The binder covers a surface built largely from loops on a DUF427 domain-containing protein from Nonomuraea terrae. Every structure and outcome here is a computed prediction, with no measured affinity behind it.

Target sequence: MKAVAGETVVAEAANEAVVMMEGNVYFPPDSVVAGVLRDSATPYTCPWKGRAQYHDVLVGETVLNDGAWSYPDVNKSAAARVGRDFSGYVAFDGRQVRIEV

Starting binder, a 91-residue minibinder: GELLKKYKKFLREKKIKNLMKKKDELIKEYGFKNEEEFLKFVENRFEENIEDSVDILIIDYDLENLTEEQLEKLFEEFAYNKVIYYLRGGQ

The target's loop from Y44 to K49 offers aromatic rings and a proline to pack against, with E22, Y54, W69 and Y71 nearby. A more polar patch includes N75 and the helical residues K76, S77 and R81. The binder meets this surface with its second helix, its third helix and its terminal residue, Q91. Each trial changes the binder and is compared with the working design, the best one so far.

Trial 1. What happens with I to L at position 59, Y to H at position 85 and R to Q at position 88?

Result: Predicted affinity is far lower, and the starting binder remains the working design. The model cannot place the variant reliably. In the third helix, Y85 hydrogen-bonds to target E22 and W48, while R88 packs against target Y44 and hydrogen-bonds to Y54. The shorter replacements may not reach these partners, though L59, replacing a contact with target S77, could also contribute.

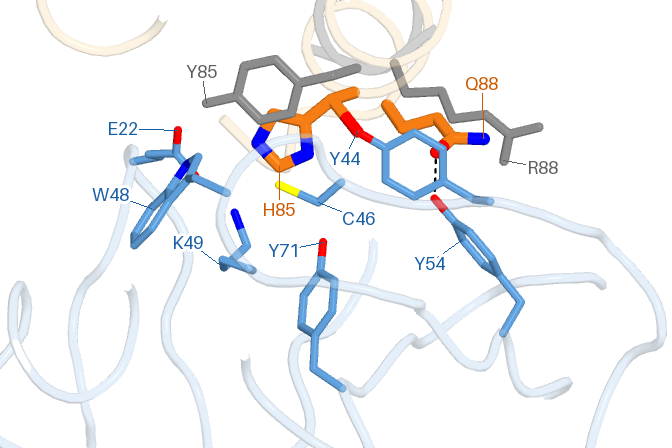
Y to H at position 85 and R to Q at position 88 near target E22, W48 and Y54, with old side chains gray, new ones orange and target residues blue. Dashes in these pictures mark polar contacts in a single prediction; a bond that most other predictions lack is treated as absent in the text.

Trial 2. How does the binder fare with I to K at position 58, I to V at position 59 and L to A at position 87?

Result: It is predicted to bind better and becomes the working design. The smaller V59 keeps the contact with target S77, and binder Q91 gains one with target Y44. Positions 58 and 87 have no lasting target contact before or after. Shedding greasy surface there may help, but no substitution can be credited alone.

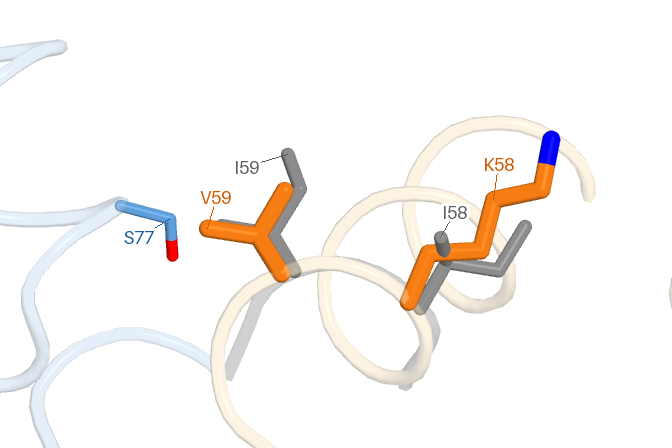
I to V at position 59 and I to K at position 58, with target S77.

Trial 3. What comes of I to R at position 84 with Y to F at position 85?

Result: The pair is predicted to destabilize the complex greatly and is dropped. No dependable binding arrangement emerges. Phenylalanine keeps the ring of Y85 but lacks the hydroxyl for hydrogen bonding to target E22 and W48, while arginine puts a charge where I84 lies against target Y44. Either could be responsible.

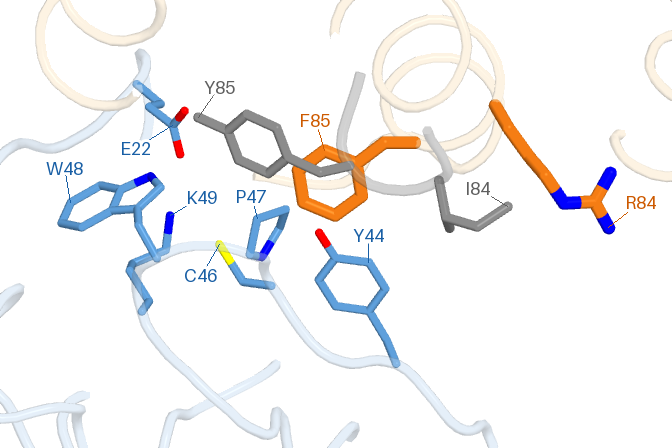
Y to F at position 85 and I to R at position 84, beside target E22, Y44 and W48.

Trial 4. What is the effect of F to L at position 38, Y to K at position 80 and K to V at position 82?

Result: The set is computed to be strongly unfavorable and is not kept. V82 rests on target P47, as K82 does. Binder E29 gains a salt bridge to target R95, and Q91 loses its contact with target Y44. These shifts hardly explain the drop. F38 and Y80 make no sustained target contact, so their rings may instead support the binder's fold.

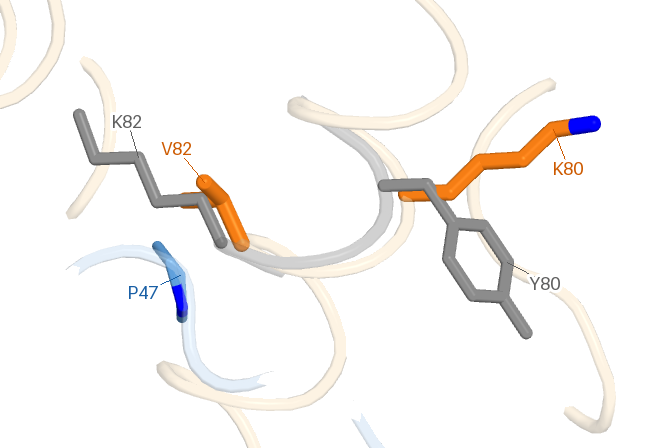
K to V at position 82 and Y to K at position 80, with target P47.

Trial 5. And R to L at position 45 together with K to V at position 82?

Result: Predicted affinity is higher, and both substitutions enter the working design. Binder position 45 stays clear of the target, and Q91 again gives up target Y44. V82 packs on target P47, plausibly a good nonpolar match for the proline ring, although the gain could come from L45. Either way, the loss in trial 4 now seems to trace to position 38 or 80.

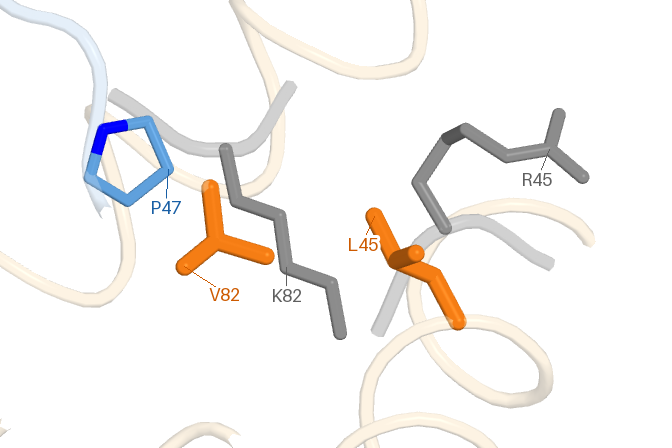
K to V at position 82 and R to L at position 45, with target P47.

Trial 6. What follows from I to T at position 56, V to L at position 59 and F to T at position 78?

Result: The variant is much less likely to bind, by the model, and is set aside. Its placement on the target is uncertain. I56 lies against target P47 and W48, and F78 against P47, so two small, polar threonines probably cover these rings poorly. L59, at the contact with target S77, also appears in trial 1, but is never tested alone.

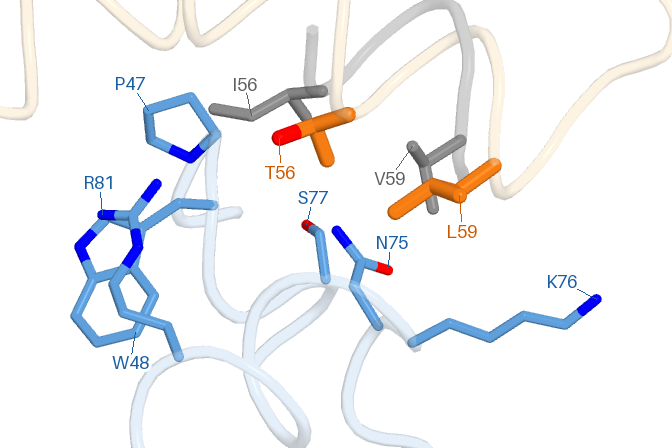
I to T at position 56 and V to L at position 59, laid onto the earlier design's pose near target P47, W48 and S77.

Trial 7. What about I to L at position 56, F to H at position 78 and Q to K at position 91?

Result: Predicted affinity is about unchanged, so the working design stays. L56 keeps target W48 but loses P47, which H78 only grazes. Q91 hydrogen-bonds to target K49 and Y71 through backbone and also to Y54, and packs on W69, whereas K91 merely brushes target E22, N24 and K49. Losing so much at no evident cost suggests some slack at these positions.

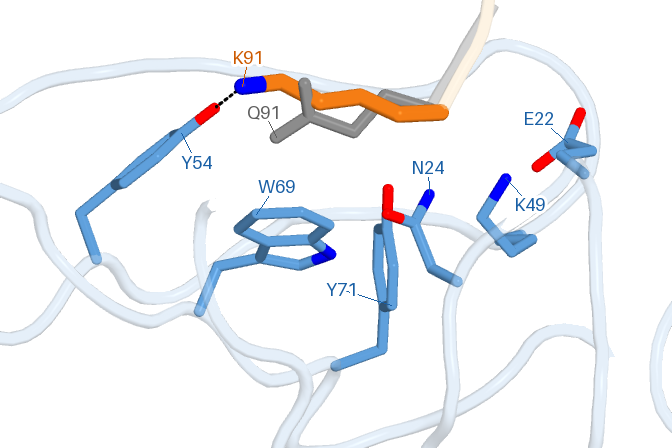
Q to K at position 91, among target E22, K49, Y54 and W69.

Trial 8. How do D to L at position 52, Y to D at position 61 and Q to H at position 91 play out?

Result: This binder is predicted to bind far worse and is discarded. The model settles on no clear pose. Leucine cannot reproduce the salt bridge from D52 to target R81, and aspartate brings a charge where Y61 skims target P47. Both are plausible costs, inseparable from the change at the terminus.

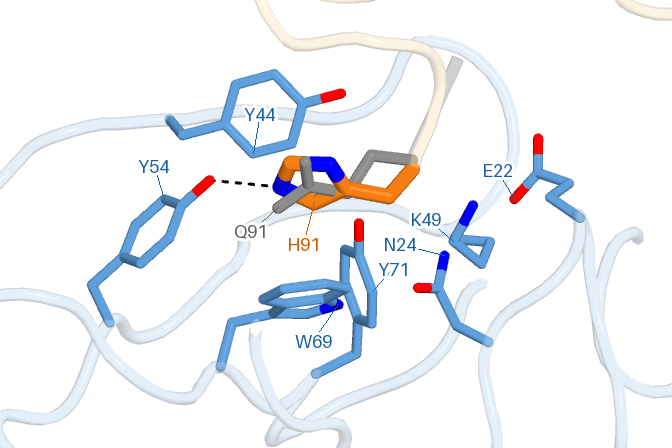
Q to H at position 91, near target K49, Y54, W69 and Y71.

Trial 9. What do I to R at position 56, D to E at position 60 and Q to R at position 91 do?

Result: They are computed to be highly unfavorable, and none is retained. The resulting pose is unreliable. In the second helix, D60 hydrogen-bonds to the backbone of target K76 and S77 and to the S77 side chain, an arrangement that the longer glutamate may not fit. R56 also replaces nonpolar packing on target P47 and W48 with a charged group, and R91 may add to the cost.

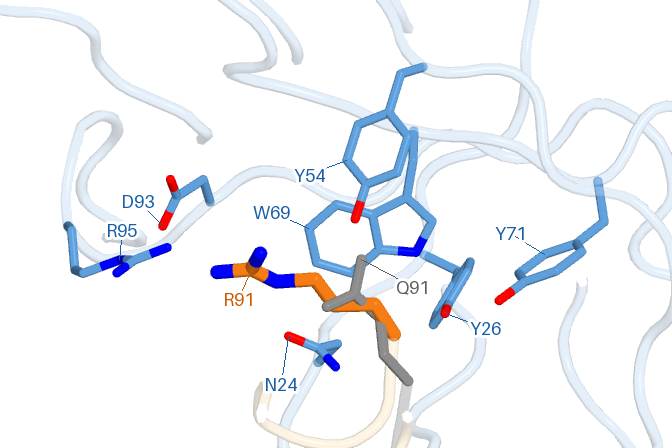
Q to R at position 91, with target Y54, W69, D93 and R95.

Trial 10. What happens with E to K at position 29 and L to F at position 39?

Result: Predicted affinity falls sharply, and the pair is left behind. The variant has no well-defined position on the target. Neither original residue holds a steady target contact, so the interface offers no explanation. A reversed charge in the first helix or extra bulk in the second might disturb the fold.

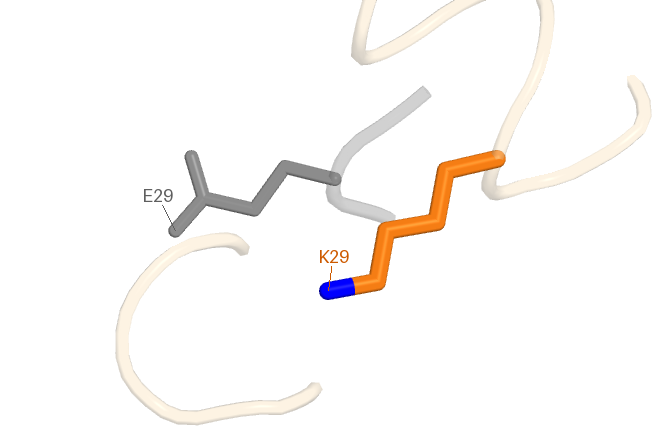
E to K at position 29, laid onto the earlier design's pose, with no target residue close enough to draw.

Trial 11. How does the complex respond to I to K at position 84 and Y to I at position 85?

Result: They are predicted to destabilize it severely and are not adopted. Again the binder cannot be placed with confidence. Isoleucine has neither the hydroxyl of Y85 nor its flat ring, which lies against target E22, C46, P47 and W48. As in trial 3, a positive charge also replaces I84 beside target Y44, so the two effects remain entangled.

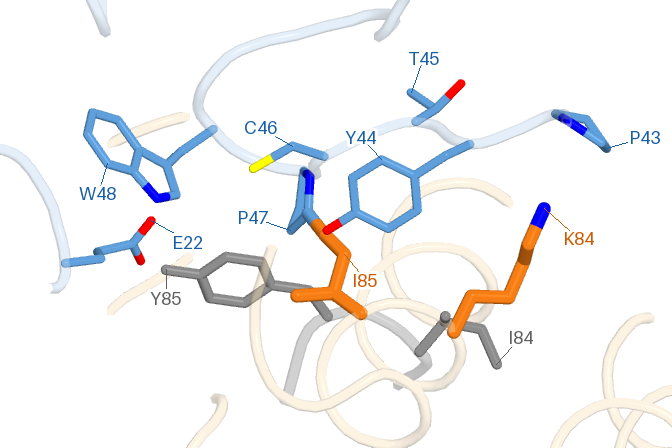
Y to I at position 85 and I to K at position 84, by target Y44, C46, P47 and W48.

Trial 12. What comes of D to S at position 60 and N to L at position 81?

Result: The variant is far less likely to bind, by the model, and the working design stands. S60 makes only glancing contact with target P47 and S77, without the hydrogen bonds from D60 to target K76 and S77. L81 packs on target T45 and P47, and Q91 gains a backbone hydrogen bond to target Y26. The lost aspartate network is the likelier cause.

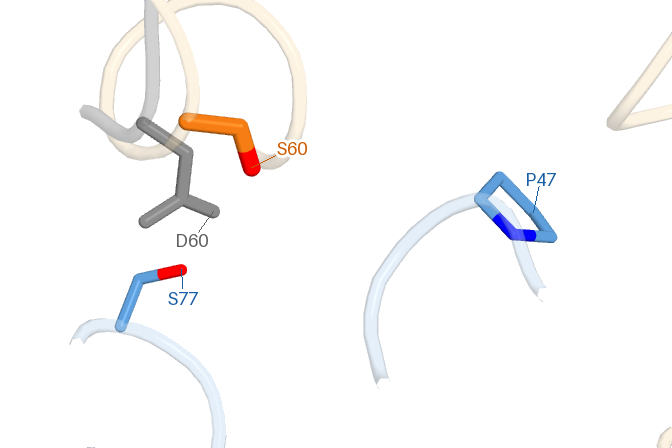
D to S at position 60, with the old binder laid onto the new pose beside target P47 and S77.

Trial 13. What about D to I at position 52, Y to P at position 85 and R to F at position 88?

Result: Predicted affinity is much lower, and all three are dropped. No trustworthy pose is found. The new side chains cannot supply the salt bridge to target R81 or the hydrogen bonds to target E22, W48 and Y54. Proline may also distort the third helix.

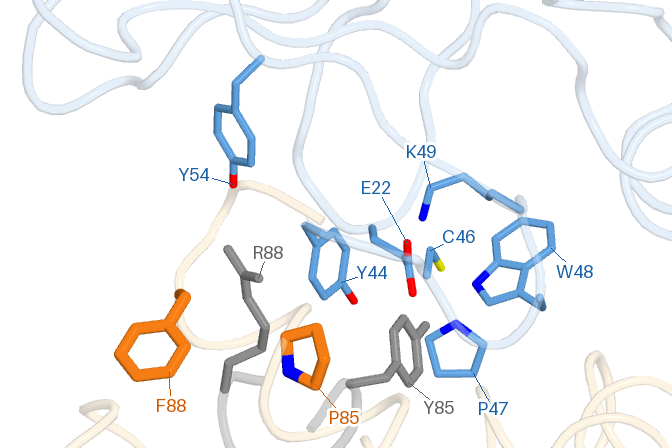
Y to P at position 85 and R to F at position 88, near target E22, Y44, W48 and Y54.

Trial 14. What is the effect of G to S at position 1, K to A at position 15 and M to E at position 20?

Result: The set is computed to be favorable and joins the working design. None of these positions, at the binder's start and in its first helix, has a lasting target contact before or after. Better helix stability or surface polarity is possible, but the contacts do not account for the gain.

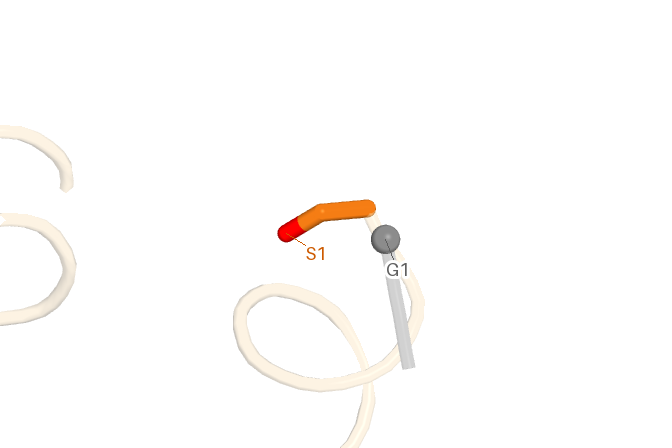
G to S at position 1, with no target residue close enough to draw.

Trial 15. How does the binder fare with F to D at position 78 and Y to F at position 85?

Result: It is predicted to bind much worse, so neither is carried forward. Its pose is in doubt. Aspartate puts a charge where F78 meets the nonpolar ring of target P47, and F85 again lacks the hydroxyl for target E22 and W48. Both trials with F85 lose heavily, which casts suspicion on it without isolating it.

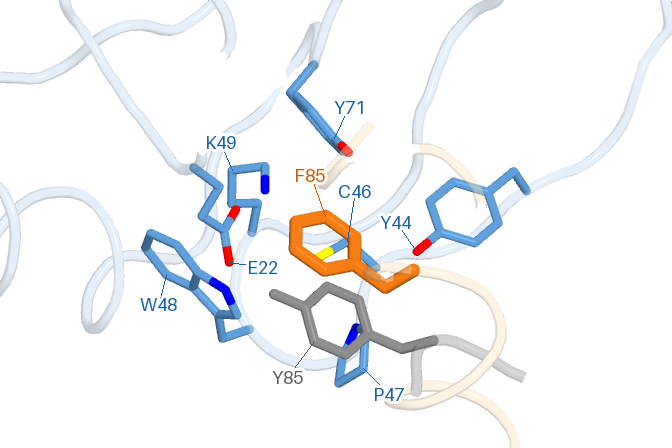
Y to F at position 85, among target E22, C46, P47 and W48.

Trial 16. What follows from D to E at position 52 and F to Y at position 78?

Result: The pair is computed to be roughly neutral, leaving the working design in place. E52 keeps the salt bridge to target R81, and Y78 still packs on target P47. Preserving the negative charge and the aromatic ring appears sufficient here.

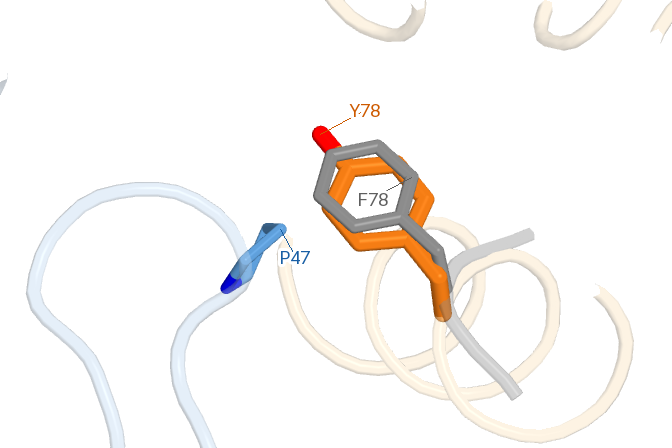
F to Y at position 78, beside target P47.

Trial 17. What do I to H at position 50 and K to I at position 58 do?

Result: They are predicted to destabilize the complex substantially and are not kept. Neither second-helix position steadily touches the target in either version, so contacts leave this unexplained. Histidine may fit the fold poorly, or restoring I58 may undo part of the gain from trial 2.

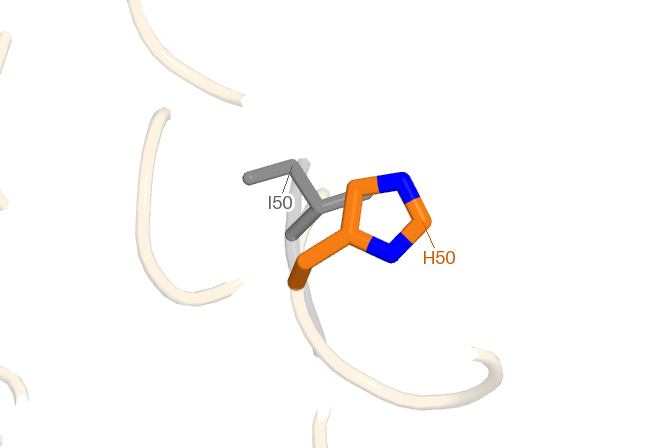
I to H at position 50, with no target residue close enough to draw.

Trial 18. What happens with I to V at position 84 and Q to R at position 91?

Result: Predicted affinity drops a long way, and the working design is retained. V84 still packs on target Y44, though with less bulk. R91 keeps the backbone hydrogen bonds to target K49 and Y71 and the packing on W69, but loses the bond to Y54 and sits near the positive target R95. Since K91 loses that bond at no apparent cost in trial 7, repulsion from R95 or the smaller V84 seems a likelier cause.

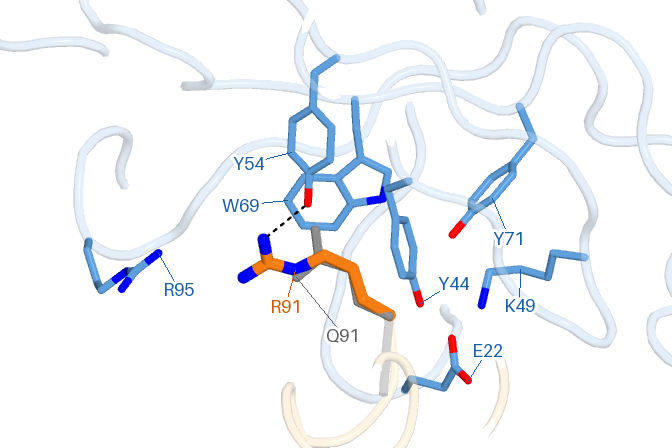
Q to R at position 91, near target Y54, W69 and R95.

Trial 19. And I to P at position 56, V to E at position 59 and Q to Y at position 91?

Result: This variant is much less likely to bind, by the model, and is set aside. P56 touches target P47 and W48, E59 still meets S77, and binder R88 gains a hydrogen bond to target Y44. Y91 packs on target E22 and W69 and keeps the backbone bond to Y71, but loses the bonds to K49 and Y54. With so much contact preserved, proline strain in the second helix or the new charge at position 59 may be the cost.

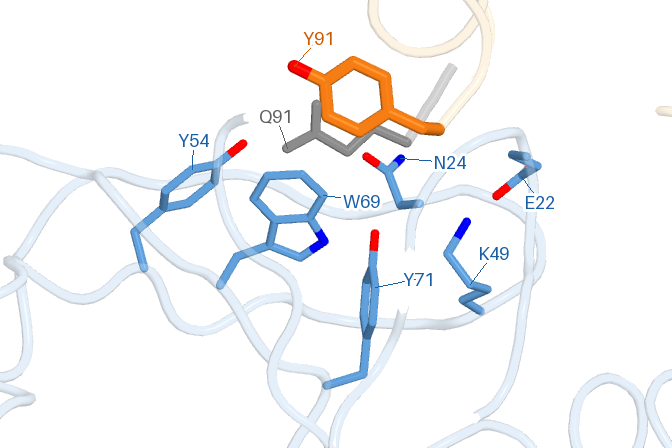
Q to Y at position 91, among target E22, K49, W69 and Y71.

The best design overall is the one from trial 14, which carries the substitutions of trials 2, 5 and 14. It is predicted to bind far better than the starting binder, with a confidently modelled interface.

Final sequence: SELLKKYKKFLREKAIKNLEKKKDELIKEYGFKNEEEFLKFVENLFEENIEDSVDILKVDYDLENLTEEQLEKLFEEFAYNVVIYYARGGQ

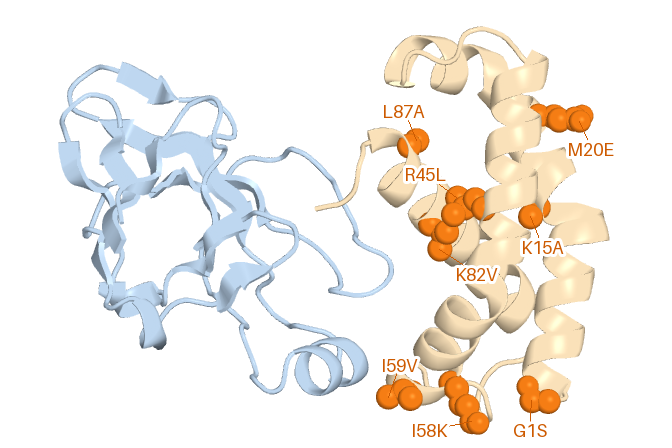
The final complex, with the target pale blue, the binder pale orange and side chains that differ from the start as orange spheres.

The predictions favor a binder that covers the target's loop from Y44 to W48 and anchors itself with polar contacts around it. Because substitutions always come in groups, each preference is an inference. Tyrosine at binder position 85, hydrogen-bonding to target E22 and W48, and aspartate at position 60, bonding to target K76 and S77, have the strongest support: every variant replacing either fares far worse. Position 52 suits an acid, D or E, opposite target R81, and R88 is worth keeping for target Y44 and Y54.

For packing, the model favors I or L at position 56 against target W48, an aromatic ring at 78 and valine at 82 against P47, isoleucine at 84 against Y44, and a compact valine at 59 against S77. Q91 makes a rich set of contacts, though lysine appears tolerated there.

The predictions argue against prolines in the contacting helices, charges at positions 56, 78 and 84, and arginine at position 91 near target R95. They also call for care away from the interface, where substitutions accompany both gains and large losses in predicted affinity.